The starting design was a 67-residue minibinder modelled with two helices lying against a largely helical surface of its target, a DUF4364 family protein from a Tissierellia bacterium.

Target sequence: MENSFHSKIAKEKLMILYIIKKSKFTMTYNNLSNLILEFELMNYFEFVEYFSELSSSNFIEKWQGPEVKLTDFAIQALELLEETIDKDVKMLIDDIFSEDSKSIDLREFQIVPLENGKCIVKLTITGDLDEHFSMNFTADSIEEAKKIERSWSNKNKSLYREIVNIIKEARL

Starting binder sequence: MSRRERIYERLREMLPALMATAEAEVEYYKENGEDDFDELDEETAKMFKAFRELMRMAEDLLDDEDD

None of these binders was made or assayed, and all structures and binding outcomes were computed.

On binder helix 1, I7, R10 and L11 gathered around target L80, M14 rested on target F73, and R3 and R6 engaged target E83. On helix 2, A50, F51 and L54 also met target F73, while L54, M57 and L61 covered a nonpolar stretch including target A10, L14, A77 and L81. Binder E53 and D64 formed salt bridges with target K13 and K11, respectively. Each variant was built on the current lead, initially this design, and compared with it.

## Variant 1: position 60

After mutation of D to L at position 60, the binder was predicted to hold the target about as tightly as before. Aspartate had touched only target H6, whereas leucine also reached S7 and A10. The wider contact brought no evident gain, and D60 was retained.

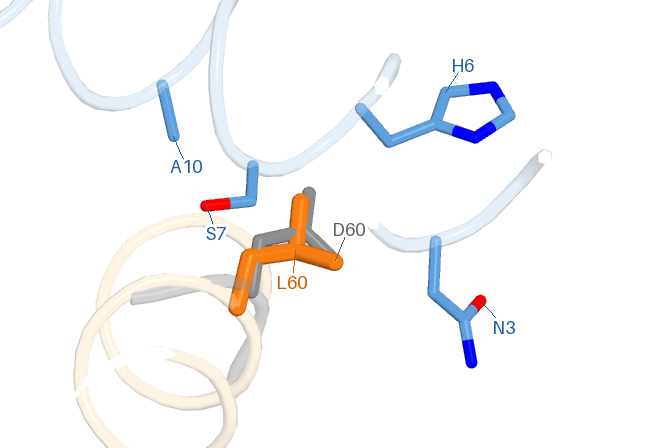
D to L at position 60 beside target H6, S7 and A10, with the old side chain gray, the new one orange and target residues blue. Throughout, dashed lines are the polar contacts of just the one model drawn; the text goes by what most predictions agree on, which may be fewer bonds.

## Variant 2: positions 3, 7, 51 and 63

With R to H at position 3, I to A at 7, F to Y at 51 and D to N at 63, predicted affinity sank below that of the current lead. No reliable bound arrangement emerged. Shortening binder I7, which had covered target L80 and L81, was one plausible cause, and the set was discarded.

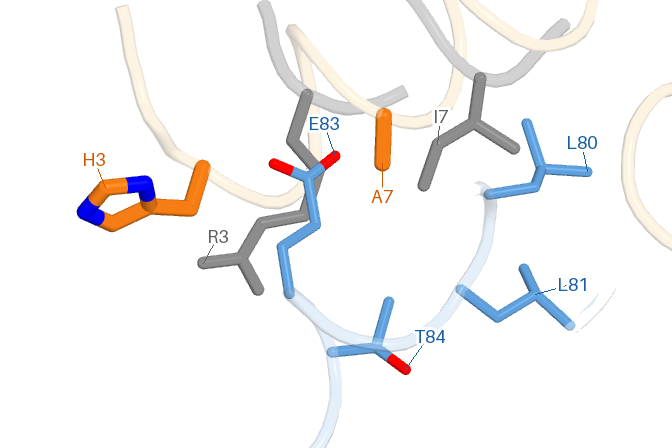
I to A at position 7 and R to H at 3, overlaid on the earlier pose near target L80, L81, E83 and T84.

## Variant 3: positions 46 and 61

Computed binding for K to T at position 46 with L to I at 61 was better than that of the current lead. Threonine settled against target N58, which lysine had only grazed. Isoleucine stayed on target A10 and K11 but exchanged L81 for T84. Binder A58 picked up target L81, and binder D64 lost its salt bridge. Either branched side chain may have improved the fit, and both were carried forward.

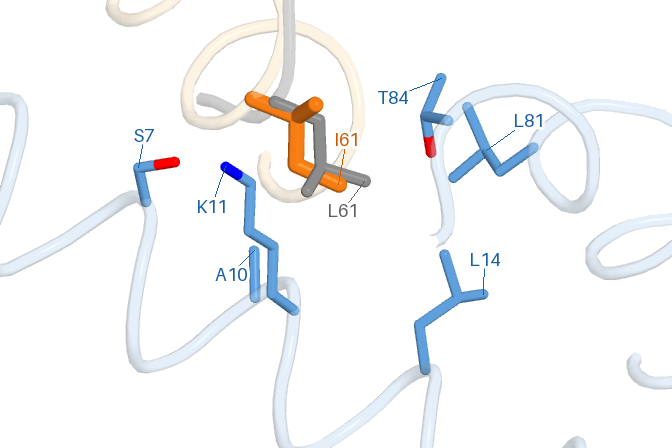
L to I at position 61 among target A10, K11, L14, L81 and T84.

## Variant 4: position 10

When R to E at position 10 was introduced, predicted affinity held steady. Glutamate lost arginine's hydrogen bond to the backbone of target E79 but still lay against target L80, suggesting that neither that bond nor the positive charge was essential. R10 was kept.

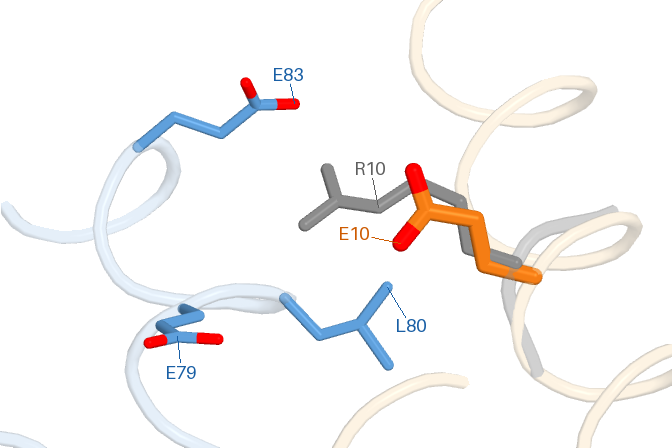
R to E at position 10 near target E79, L80 and E83.

## Variant 5: position 7

Carrying I to A at position 7, the binder was expected to attach far less firmly. Isoleucine had contacted target L80 and L81, whereas the alanine variant could not be placed with confidence. A lone methyl group was probably too short to cover these leucines, and the mutation was rejected.

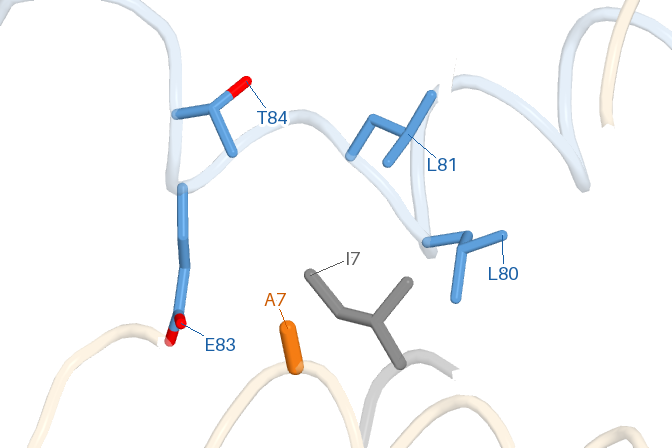
I to A at position 7 beside target L80, L81, E83 and T84.

## Variant 6: positions 49, 53, 60 and 61

After K to T at position 49, E to F at 53, D to Y at 60 and I to Y at 61, the modelled hold on the target was far looser, and the pose uncertain. The replaced residues had supplied a hydrogen bond to target S56, a salt bridge to target K13 and packing around target H6 and A10. Three new aromatic rings may have crowded this face. None of the mutations was kept.

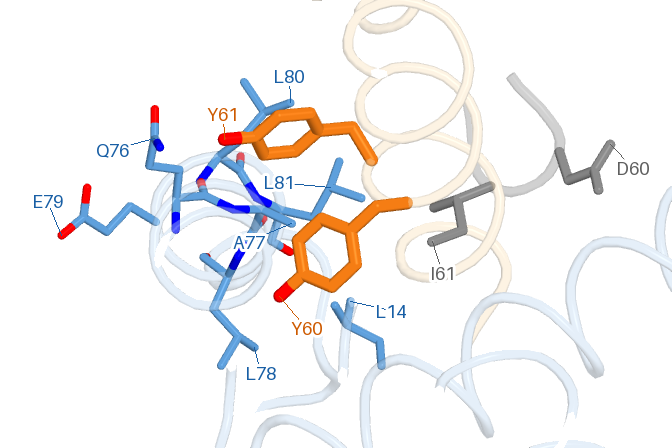
I to Y at position 61 and D to Y at 60, overlaid on the earlier pose, with target L14, A77, L80 and L81.

## Variant 7: position 54

With L to F at position 54, predicted affinity dropped far below that of the current lead. Phenylalanine touched the same target residues as leucine (F73, A77, L80 and L81), but binder I7 lost target L80 and binder K49 lost its hydrogen bond to target S56. The larger ring probably displaced its neighbours from the surface, so leucine stayed.

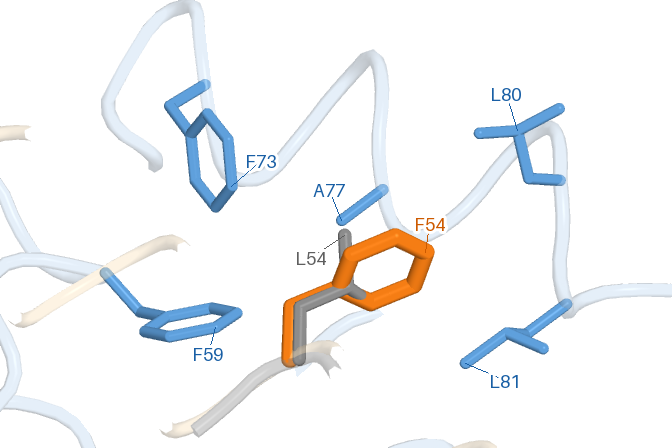
L to F at position 54 among target F59, F73, A77, L80 and L81.

## Variant 8: positions 3, 50, 61 and 63

Computed binding for R to N at position 3, A to M at 50, I to N at 61 and D to H at 63 was far worse. Without a dependable complex, the cause remained open. Methionine may have been too large beside target F73, or asparagine too polar to replace isoleucine against target A10, K11 and T84. The set was dropped.

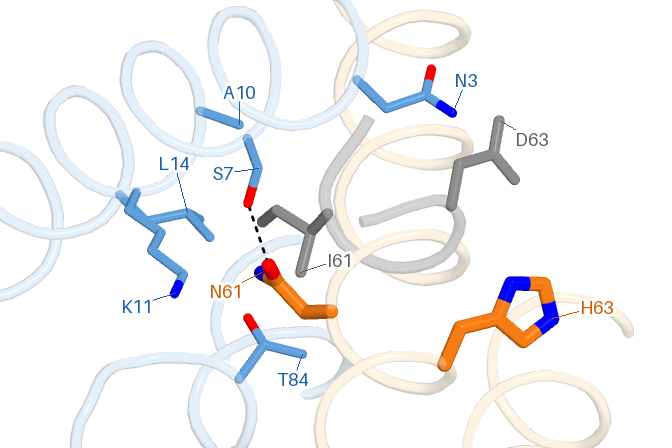
I to N at position 61 and D to H at 63 near target N3, S7, A10, K11 and T84.

## Variant 9: position 16

When P to A at position 16 was introduced, predicted affinity rose. Neither residue made a lasting contact with the target, and binder F51 eased away from target F73, so contacts did not explain the gain. Proline lacks the backbone amide hydrogen used in helical bonding, and alanine may have steadied helix 1. This variant became the current lead.

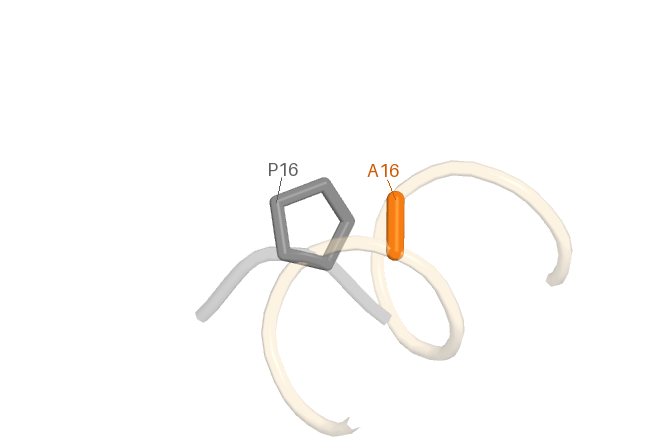
P to A at position 16, with no target residue near enough to be drawn.

## Variant 10: position 14

Carrying M to E at position 14, the binder was expected to attach less firmly. Methionine had rested on target F73, whereas glutamate only skimmed F73 and Q76. A carboxylate was probably a poor partner for the aromatic ring, and M14 was retained.

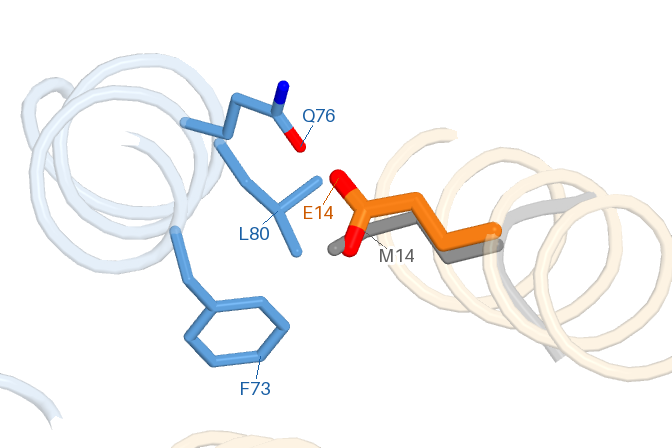
M to E at position 14 beside target F73, Q76 and L80.

## Variant 11: positions 11, 50, 54 and 58

After L to R at position 11, A to V at 50, L to R at 54 and A to N at 58, the binder was predicted to hold on far more loosely, with no well-defined placement. The original residues had covered target F73, A77, L80 and L81. Burying two charges and an amide on that hydrophobic patch was probably costly, and the current lead stood.

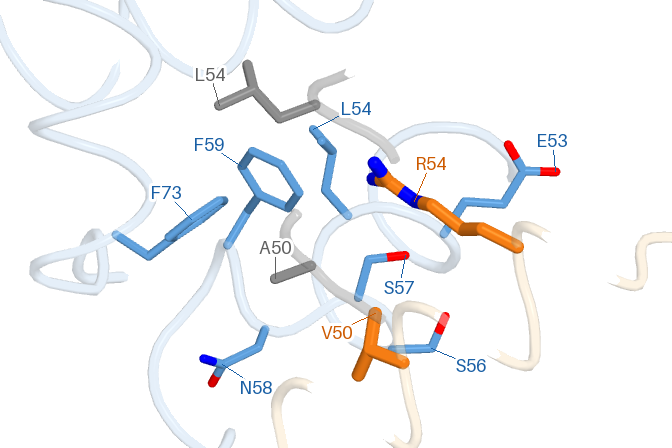
L to R at position 54 and A to V at 50, overlaid on the earlier pose near target S57, N58, F59 and F73.

## Variant 12: positions 50 and 56

With A to V at position 50 and R to V at 56, predicted affinity fell far below that of the current lead. Position 56 had no steady contact in either form, but V50 added target N58 and F59 to alanine's contact with F73. Binder K49 and E53 lost their bonds to target S56 and K13, binder M57 shifted from target L14 to L81, and binder D64 regained its salt bridge. Valine may have wedged helix 2 out of position, although it was not tested alone. Neither mutation was kept.

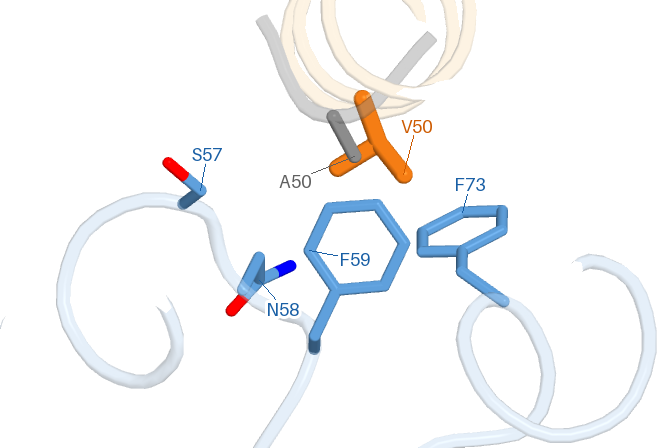
A to V at position 50 against target S57, N58, F59 and F73.

## Variant 13: position 61

Computed binding for I to T at position 61 was worse than that of the current lead. Threonine kept target A10 and T84 but lost K11, and binder R3 slipped off target T84. The smaller, more polar side chain probably covered the lysine's aliphatic stem less well, so I61 remained.

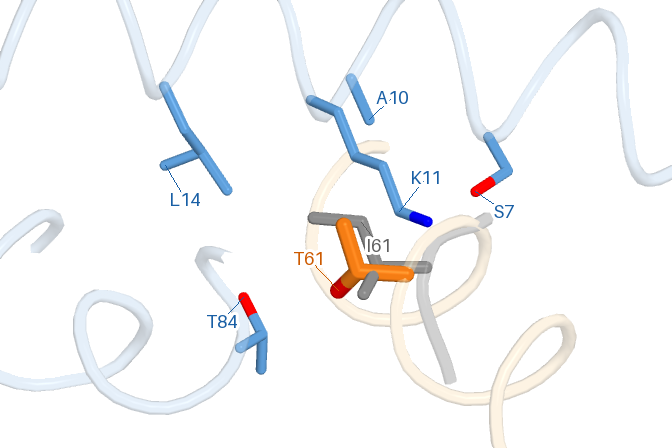
I to T at position 61 near target A10, K11, L14 and T84.

## Variant 14: positions 11, 49, 51 and 53

When L to F at position 11, K to R at 49, F to Y at 51 and E to Q at 53 were introduced, predicted affinity fell. Binder Y51 gained packing on target F73, but F11 no longer held target L80 and R49 merely brushed target S56. Binder Q53 stayed on target S57 and F59 without the salt bridge to K13. These losses could not be weighed separately, and the variant was set aside.

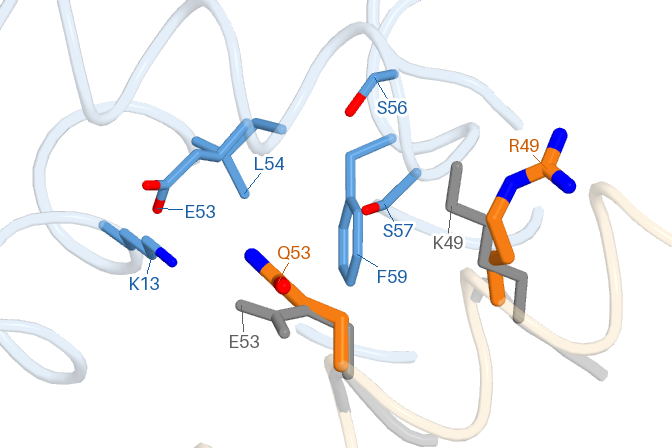
E to Q at position 53 and K to R at 49 near target K13, S56, S57 and F59.

## Variant 15: positions 46, 50, 60 and 61

Carrying T to N at position 46, A to H at 50, D to Y at 60 and I to F at 61, the binder was expected to attach far less firmly. Its position on the target was unresolved. Rings may not have fitted where alanine had met target F73 and isoleucine had met target A10, K11 and T84. The current lead was unchanged.

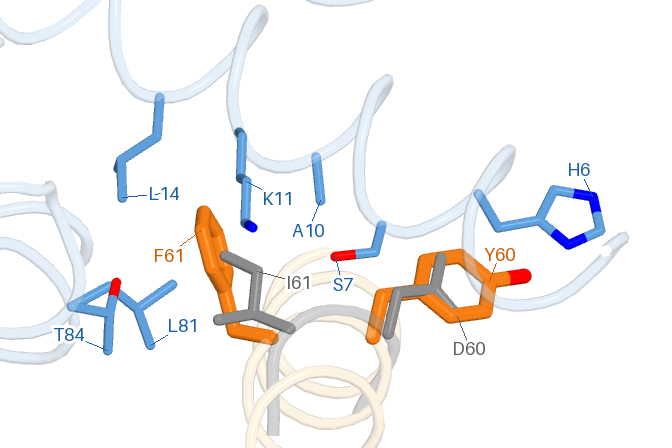
I to F at position 61 and D to Y at 60 near target H6, A10, K11 and T84.

## Variant 16: positions 14 and 43

After M to F at position 14 and E to A at 43, the modelled hold was about as tight as that of the current lead. Phenylalanine kept target F73 and added Q76, while position 43 stayed out of contact. Binder F51 regained target F73, but binder I7 lost target L80 and L81, and binder L54 lost target L80. Gains and losses may have cancelled, and the pair was not adopted.

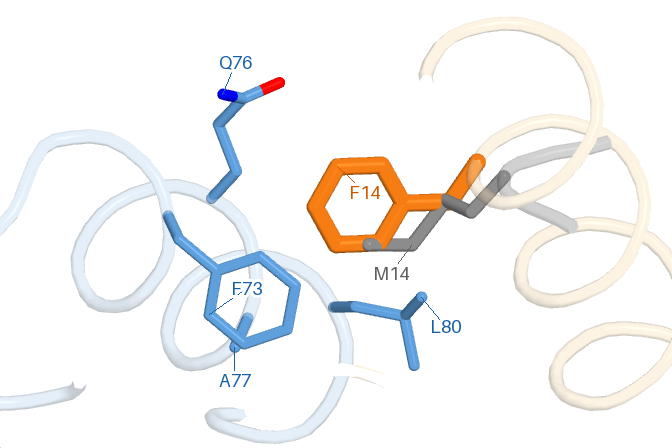
M to F at position 14 beside target F73, Q76, A77 and L80.

## Variant 17: positions 34 and 50

With E to I at position 34 and A to G at 50, predicted affinity rose above that of the current lead. Position 34, in a binder loop, made no steady contact before or after. Glycine traded alanine's packing on target F73 for light contact with S57, N58, F59 and F73. Binder K49 exchanged its hydrogen bond to the target S56 backbone for another to that residue and gained target S57, while binder R3 left target T84. Removing the methyl group may have let helix 2 approach the target loop, although this was not isolated. Both mutations were carried forward.

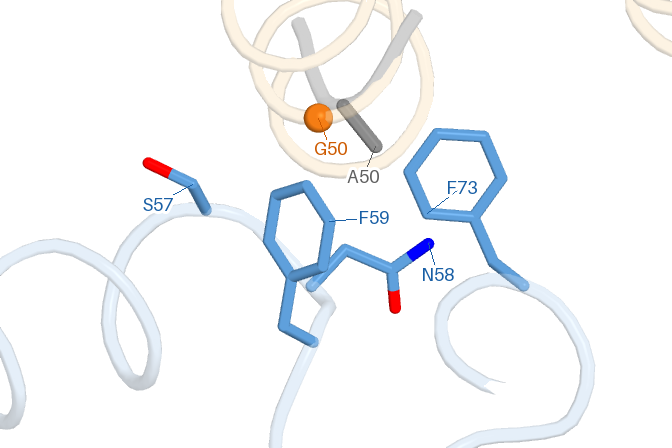
A to G at position 50 against target S57, N58, F59 and F73.

## Variant 18: positions 47, 49, 57 and 64

Computed binding for M to Q at position 47, K to H at 49, M to Q at 57 and D to V at 64 was far worse, and no trustworthy pose was found. Binder M57 had lain across target A10, K13 and L14, while K49 and D64 had hydrogen-bonded to target S56 and S7. Added polarity at 57 or loss of those bonds could have been responsible. The set was discarded.

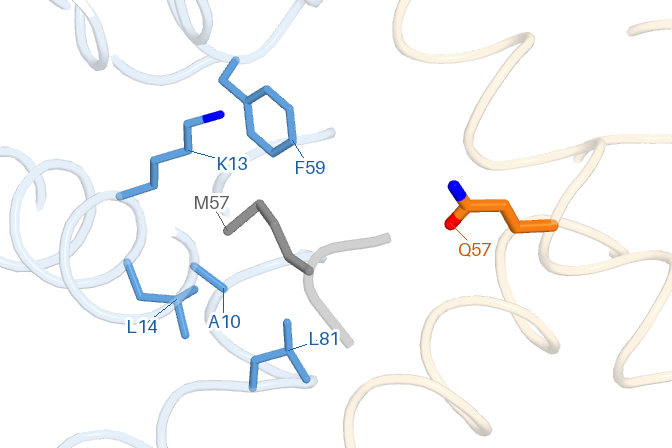
M to Q at position 57, overlaid on the earlier pose near target A10, K13 and L14.

## Variant 19: positions 7, 18, 37 and 53

When I to V at position 7, L to T at 18, F to Q at 37 and E to L at 53 were introduced, predicted affinity rose. Binder L53 gave up the salt bridge to target K13 and lay against target E53 and F59, whose ring may have suited a nonpolar neighbour. Binder V7 kept target L80 but not L81, T18 lightly touched target F73, and position 37 remained out of contact.

Elsewhere, binder T46 gained target S57 and binder D64 hydrogen-bonded to the target S4 backbone. Binder R6 lost its salt bridge to target E83, and binder L54 lost target L80 and L81. No single mutation could be credited, and all four were kept.

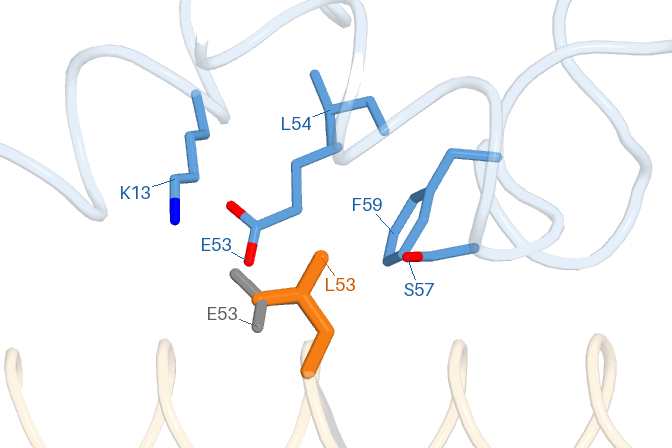
E to L at binder position 53 near target K13, E53, S57 and F59.

## The final design and the target's preferences

Variant 19 was the best design overall, with a confidently modelled interface and far better predicted binding than the start. It carried V7, A16, T18, I34, Q37, T46, G50, L53 and I61.

Final binder sequence: MSRRERVYERLREMLAATMATAEAEVEYYKENGIDDQDELDEETATMFKGFRLLMRMAEDILDDEDD

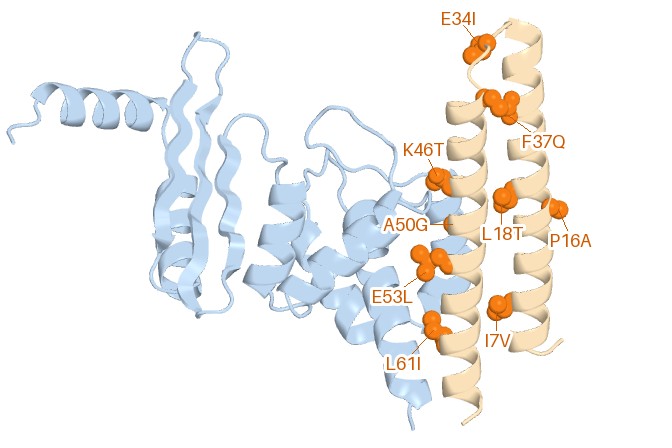
The final complex, with the target pale blue, the binder pale orange and side chains that differ from the start shown as orange spheres.

The predictions favored moderately sized nonpolar side chains over the target's hydrophobic surface: isoleucine or valine at binder position 7 and leucine at 11 against target L80, methionine or possibly phenylalanine at 14 against target F73, leucine at 54 against target F73 and A77, and methionine at 57 and isoleucine at 61 around target A10. Near the target's S57 to F59 loop, they favored threonine at 46, leucine at 53 and glycine at 50, whose backbone finally hydrogen-bonded to that of target S57, although each arrived with other mutations. Binder K49 and D64 supplied flanking hydrogen bonds, and alanine was preferred to proline at 16.

The clearest changes to avoid, each predicted to weaken binding on its own, were alanine at 7, glutamate at 14, phenylalanine at 54 and threonine at 61. Combined mutations also argued against anything larger than alanine at 50 and against aromatic rings at 61. Overall, a close fit appeared to matter more than preserving any one of the starting salt bridges.